Scientist: The target is a bacterial S-adenosylmethionine decarboxylase proenzyme, and the binder is a nanobody.

Target sequence: MGSTETYGDHFLVDLHGCDASVIGSVEPTQEALLAAAKRCGSTIIKYFFHQFSPTGVSGVILIAESHFSVHTWPENNFVAVDIYTSGEVMKPDIAIAFLQDAFNAQRVEVFRVTRGQIEAGAVQDDE

Starting nanobody: QVQLVESGGGLVQAGGSLRLSCAASGYTSSDYAMGWFRQAPGKEREGVAAMSWGGGLTLYADSVKGRFTISRDKGKNTVYLQMDSLKPEDTATYYCAAGRSFSLSLPYDHWGQGTQVTVSS

Folding the sequences together gives this model.
């Protein structure tokens, strides 16, 4: 019983009880996301982060393996991160652990969603 | 098919310790996050501790932080809950769970039958 090939996994990360002063400002948020991406073994291609007024951040990191994204709600001490990876080289839980520490999150929830299923040739002869 | 079998429950005096074990089969641990949940009579089931599929992240309920430790046997498909400094409030049926999601609050895909822990004062 071999594993089924897929187009990778999407990790939808909810971080609760985060430090509003950190997640409200683009500079510390960008620094944390870029560091998390490097620590988990991804290859960063490009990135863009936007500072909202009066507070809050949205950002994306294009990686060779797919992407990271972030959106923060400092007023609710909440951060949503997604990590899409198509390879085994990346270790997303290392990135998530780093972000939990960087944002001082009190609670973390992660939804792992498999993206697509790659058919491995013809269907076996089962009835 | 994923099967989870808990063991290690029992009766213990307050201040004592127990170690729960969850033997898992039918999958590799790298595909699943593992969690321990508990339910006392008349109460909602609550998350106690969880470990990510890669083992790099753990979560604990505030009520058990510093007293309980989730761990994994690297040579086996076994997850443990070390419970120290037990209190009567820890009395509950403890369930092992496995899922693709990682949280203390979300439903997991697979559950064990539960093991009873009773802490007497």
């Amino acid at each position: 019983m071999g594993s089924t090939e897929t187009y990778g996994d999407h990790f939808l990360v909810d971080l609760h009880g985060c430090d509003a002063s950190v997640i409200g400002s683009v500079e510390p948020t960008q620094e944390a996301l870029l560091a998390a991406a490097k620590r988990c073994g991804s290859t960063i291609i490009k990135y863009f982060f936007h500072q909202f007024s009066p507070t809050g951040v949205s950002g994306v990191i294009l990686i060779a393996e797919s992407h990271f994204s972030v959106h923060t709600w400092p007023e609710n001490n909440f951060v949503a991160v997604d990590i899409y990876t198509s390879g085994e080289v990346m270790k997303p839980d290392i990135a998530i652990a780093f972000l939990q520490d960087a944002f001082n999150a009190q609670r973390v929830e992660v939804f792992r969603v498999t993206r697509g299923q790659i058919e491995a040739g013809a269907v076996q002869d089962d009835e | 098919q994923v099967q989870l079998v808990e063991s290690g429950g029992g009766l213990v005096q307050a201040g004592g310790s127990l170690r729960l074990s969850c033997a898992a089969s039918g999958y590799t641990s790298s595909d699943y996050a593992m969690g321990w949940f508990r339910q006392a009579p008349g109460k909602e089931r609550e998350g106690v501790a969880a470990m990510s599929w890669g083992g790099g992240l753990t979560l604990y309920a505030d009520s058990v932080k510093g007293r309980f430790t989730i761990s994994r046997d690297k040579g086996k498909n076994t997850v443990y809950l070390q419970m120290d400094s037990l209190k009567p409030e820890d009395t509950a049926t403890y369930y092992c769970a496995a899922g693709r999601s990682f949280s203390l609050s979300l439903p997991y895909d697979h559950w064990g039958q539960g093991t009873q822990v009773t802490v007497s004062s």

Where is the site?

Colleague: It spans target strand residues D9, F11, R107 to R112 and T114, and a helical stretch from D93 to Q100. The nanobody's CDR2 meets the helix and nearby strands, while CDR3 lies along the strands. Numbering is sequential along each chain, with no antibody scheme. All structures and binding effects here are computed, and none are measured.

Scientist: Each trial is compared with the reference, the best design so far. What does F102H do in CDR3?

Colleague: It is predicted to be harmful. Histidine keeps phenylalanine's backbone hydrogen bond and packing with target V110, but binder S30 loses its bond to target R112, and G55 and G56 lose theirs to target D93. A more polar ring may suit this nonpolar spot less well.

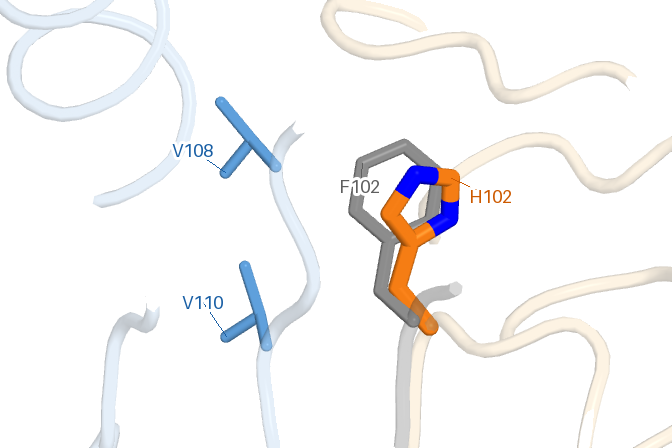
F102H beside target V108 and V110, with the old side chain gray, the new one orange and target residues blue. Dashes in these pictures mark polar contacts in a single prediction; some don't hold up in repeat predictions, and the text doesn't count them.

Scientist: And G55T, in CDR2?

Colleague: The prediction is very harmful. Glycine's backbone hydrogen-bonds to target D93, whereas the threonine variant has no reliable placement. A branched side chain may crowd or strain the loop.

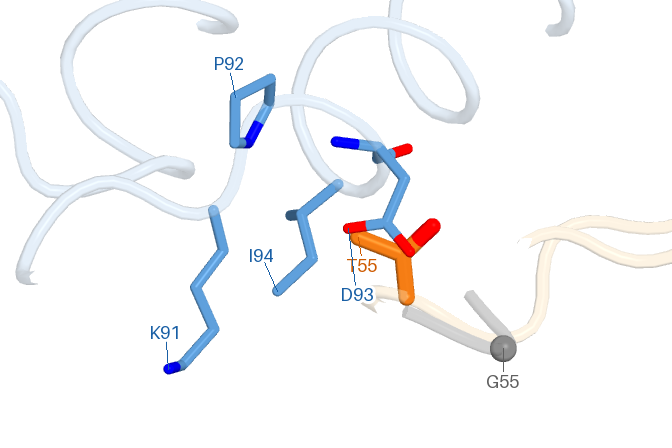
G55T laid onto the earlier pose, near target K91 to I94.

Scientist: What about L57P+R100I?

Colleague: Also predicted to be very harmful, with no dependable pose. In CDR2, L57 rests on target I96 and A97. In CDR3, R100 forms a salt bridge with target D9 and a hydrogen bond with T114. Proline restricts the backbone and isoleucine cannot make those polar contacts, so either could be responsible.

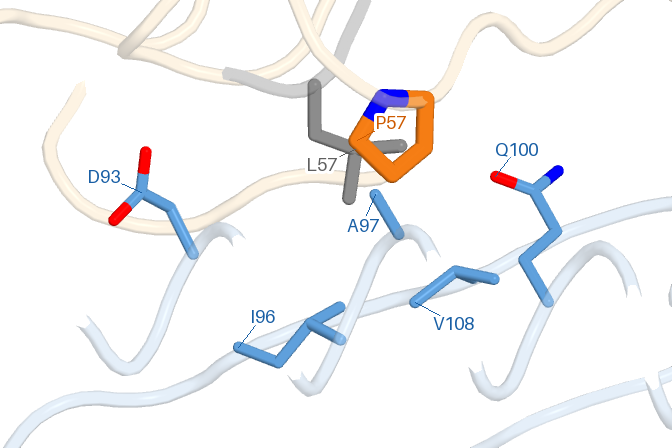
L57P near target I96, A97 and V108.

Scientist: How does S101N+S105R fare in CDR3?

Colleague: This pair is predicted to be helpful and becomes the reference. S101 only grazes the target, while the longer asparagine lies against F111 and hydrogen-bonds to the backbone of R112. R105 gives up serine's bond to target E109, and binder W53 gains one to target D93. The new grip at 101 is a plausible cause, though neither replacement is tried alone.

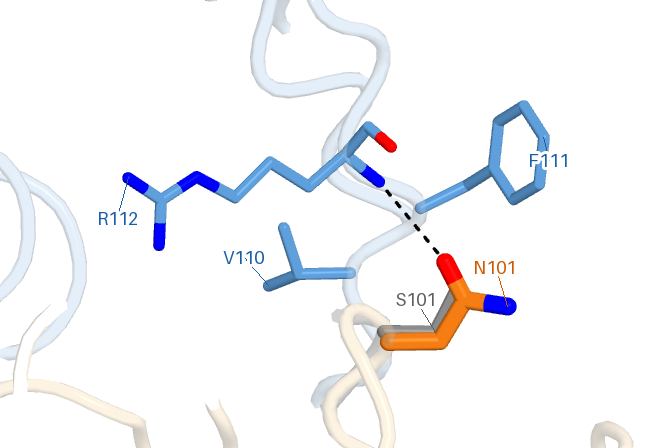
S101N beside target V110, F111 and R112.

Scientist: What happens with S52T+S103E?

Colleague: It is predicted to be very harmful, leaving the binding position uncertain. The serines hydrogen-bond to target D93 and E109, respectively. Threonine adds bulk in CDR2, and glutamate could repel E109, but their effects cannot be separated.

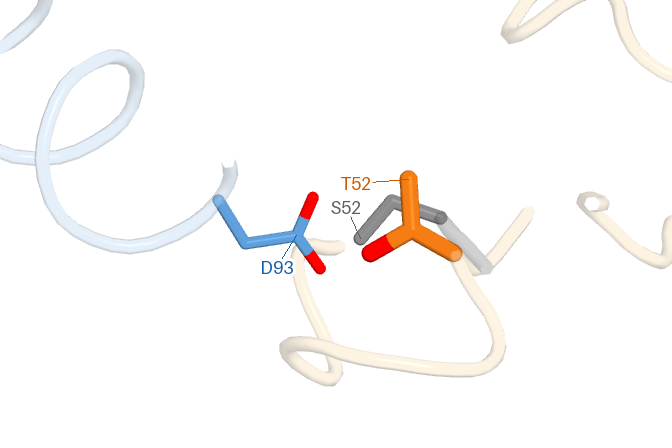
S52T laid onto the earlier pose, beside target D93.

Scientist: And G55D?

Colleague: Very harmful in the prediction, with no trustworthy pose. Aspartate would put a negative charge where glycine's backbone bonds to target D93. Since neutral threonine also fares badly, charge is probably not the whole explanation.

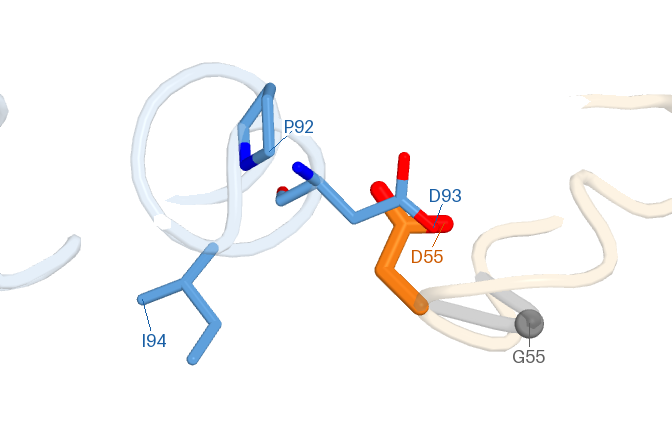
G55D laid onto the earlier pose, near target P92, D93 and I94.

Scientist: What does F102W+R105I bring?

Colleague: It is predicted to be very harmful, and no convincing complex emerges. Tryptophan may be too large for phenylalanine's place against target V110. Isoleucine removes a positive charge near target E109, although R105 makes little contact there.

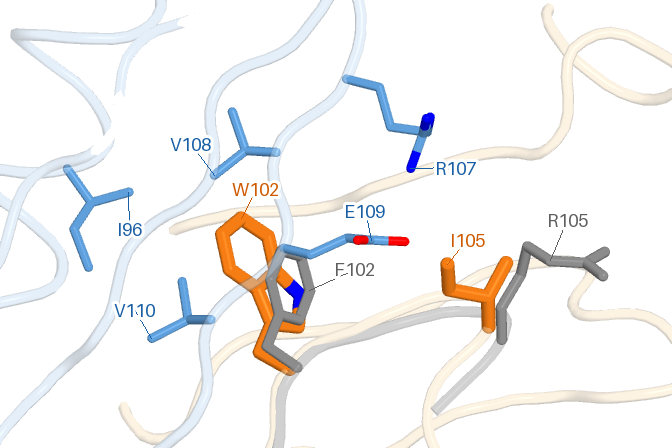
F102W+R105I near target I96 and R107 to V110.

Scientist: How about W53Y+R105Y?

Colleague: That is predicted to be harmful. In CDR2, Y53 keeps tryptophan's packing on target F11 and V110 and adds R112, while Y105 settles against target E109. However, the hydrogen bonds from binder positions 53 and 56 to target D93 disappear. The added packing may not offset those losses.

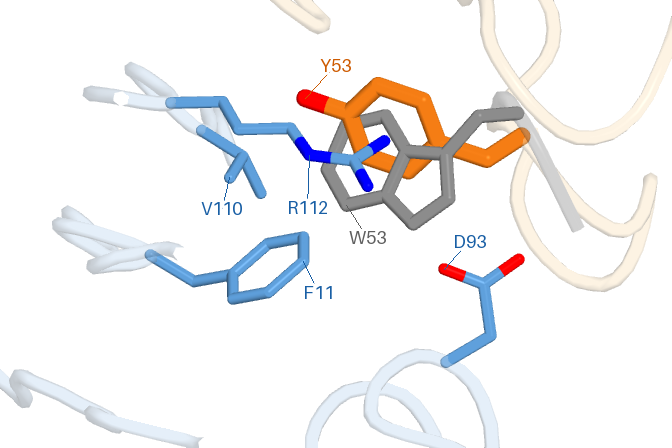
W53Y among target F11, D93, V110 and R112.

Scientist: What comes of S52P+R100T?

Colleague: A very harmful predicted effect, without a reliable pose. Proline lacks the hydroxyl that serine offers target D93. Threonine is uncharged and probably too short to reproduce arginine's links to target D9 and T114. Either loss could matter.

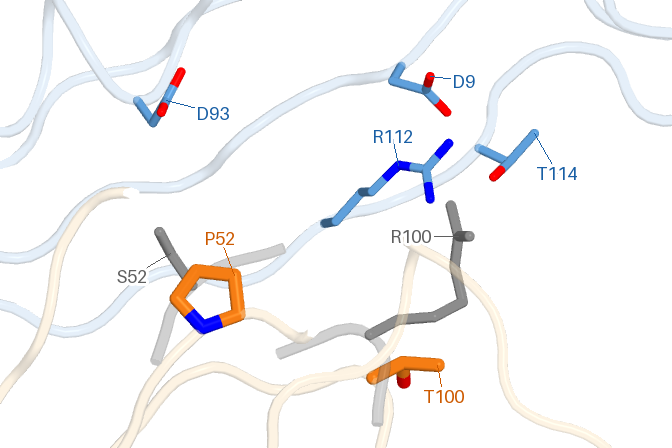
S52P+R100T near target D9, D93, R112 and T114.

Scientist: And W53R on its own?

Colleague: It is predicted to be very harmful, and the nanobody cannot be placed with confidence. Tryptophan covers target F11 and V110. A flexible, charged arginine probably suits that nonpolar patch poorly, especially with target R112 nearby.

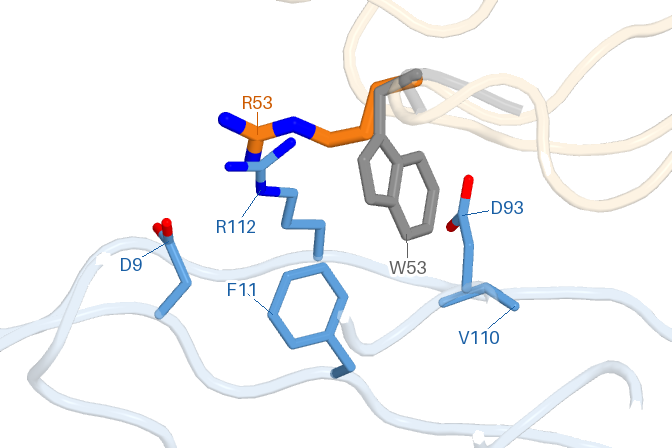
W53R laid onto the earlier pose, near target F11, D93, V110 and R112.

Scientist: What is the result of W53F+L57M?

Colleague: It is predicted to be helpful, so both replacements join the reference. Methionine keeps leucine's contacts with target I96 and A97 and also reaches V108. F53 stays on target V110, but the bonds from binder positions 53 and 55 to D93 go. Methionine's reach may compensate, though the contacts do not clearly explain the gain.

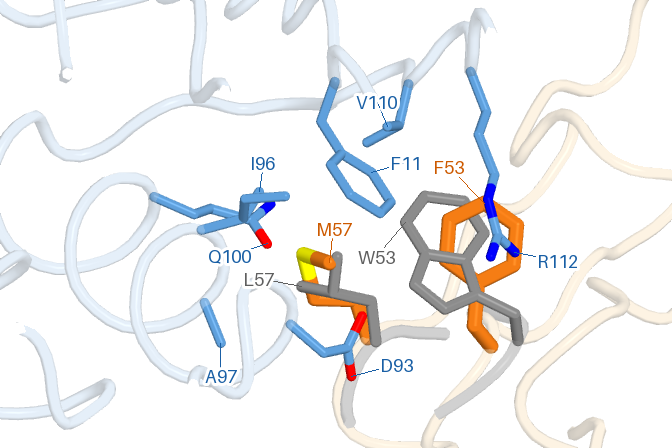
W53F+L57M near target F11, I96, A97 and V110.

Scientist: What about G55P?

Colleague: The predicted effect is very harmful, with no settled pose, even though G55 now only brushes target D93. Together with threonine and aspartate, this suggests the loop needs glycine's small size or backbone freedom here.

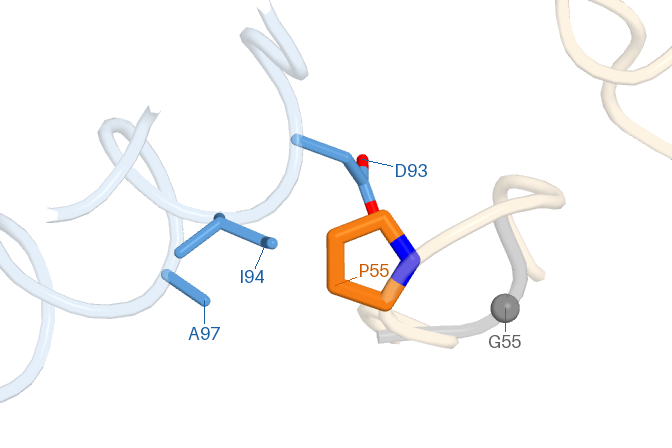
G55P laid onto the earlier pose, near target D93, I94 and A97.

Scientist: And G56L, next door?

Colleague: It is predicted to be helpful and is carried into the reference. Glycine makes little contact here by now, whereas leucine lies against target D93, I94 and A97 and restores a backbone hydrogen bond to D93. It seems to cover helix surface that glycine leaves bare.

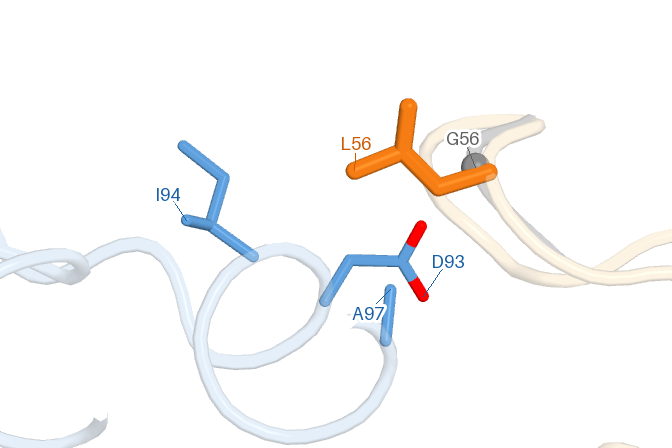
G56L beside target D93, I94 and A97.

Scientist: How does F53E+R100D do?

Colleague: It is predicted to be very harmful and yields no credible pose. In this reference, F53 contacts target F11, V110 and R112, and R100 bonds to T114 and lies against R112 despite their like charges. Acids might attract R112, but they sacrifice the ring and the long side chain, and target D9 may repel them.

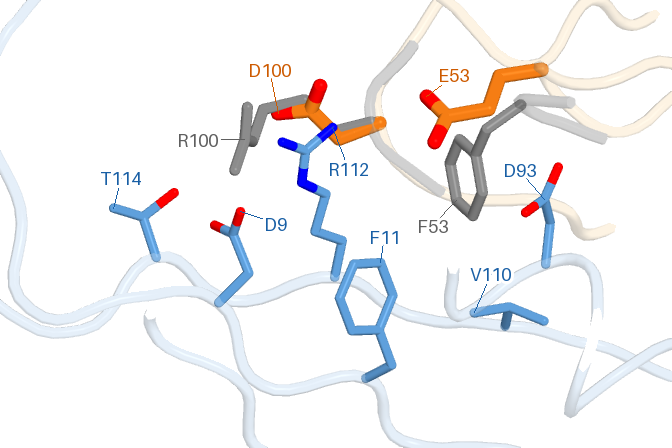
F53E+R100D near target D9, F11, V110, R112 and T114.

Scientist: And D31W+N101H?

Colleague: Harmful, by prediction. In CDR1, W31 keeps aspartate's backbone bond to target R112. H101 retains asparagine's contacts and adds packing on R112, and CDR1 gains contacts too. But binder F53 leaves target F11 and V110, and G54 loses its bond to D93. The gains seem to come at CDR2's expense.

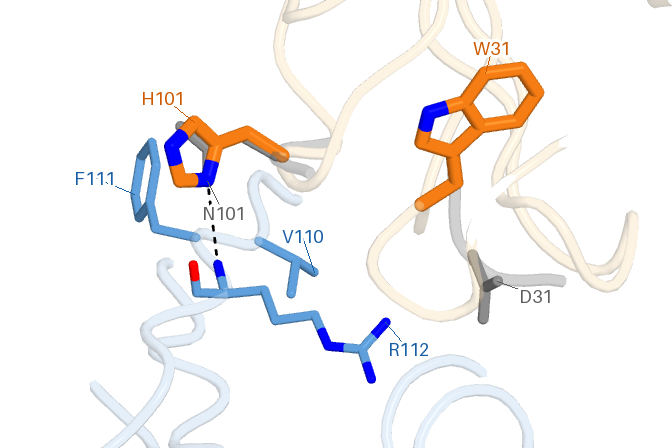
D31W+N101H near target V110, F111 and R112.

Scientist: Which design is best overall?

Colleague: The one carrying W53F+G56L+L57M+S101N+S105R. It is predicted to be far better than the start, with a confidently modelled interface.

Final nanobody: QVQLVESGGGLVQAGGSLRLSCAASGYTSSDYAMGWFRQAPGKEREGVAAMSFGGLMTLYADSVKGRFTISRDKGKNTVYLQMDSLKPEDTATYYCAAGRNFSLRLPYDHWGQGTQVTVSS

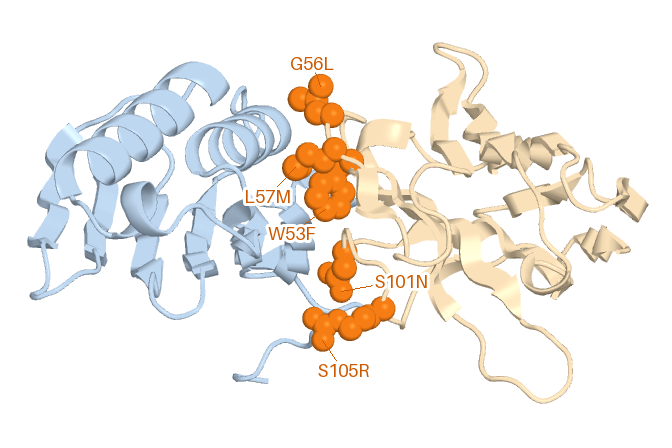
The final complex, with the target pale blue, the binder pale orange and changed side chains as orange spheres.

Scientist: So what does this target want from a binder?

Colleague: In CDR2, the predictions favor nonpolar side chains: F53 against target F11 and V110, L56 against I94 and A97, and M57 against I96, A97 and V108. Binder S52 and the backbones of G54 and L56 supply hydrogen bonds to target D93.

In CDR3, they favor F102 on target V108 and V110, with N101 bonding to the backbone of R112 and R100 reaching T114. S103 and R105 answer target E109 with a hydrogen bond and, in the final model, a salt bridge.

They argue against replacing G55, putting charge at 53 or using histidine at 102. Keeping S52 and R100 also looks prudent, though they are only ever replaced alongside another residue.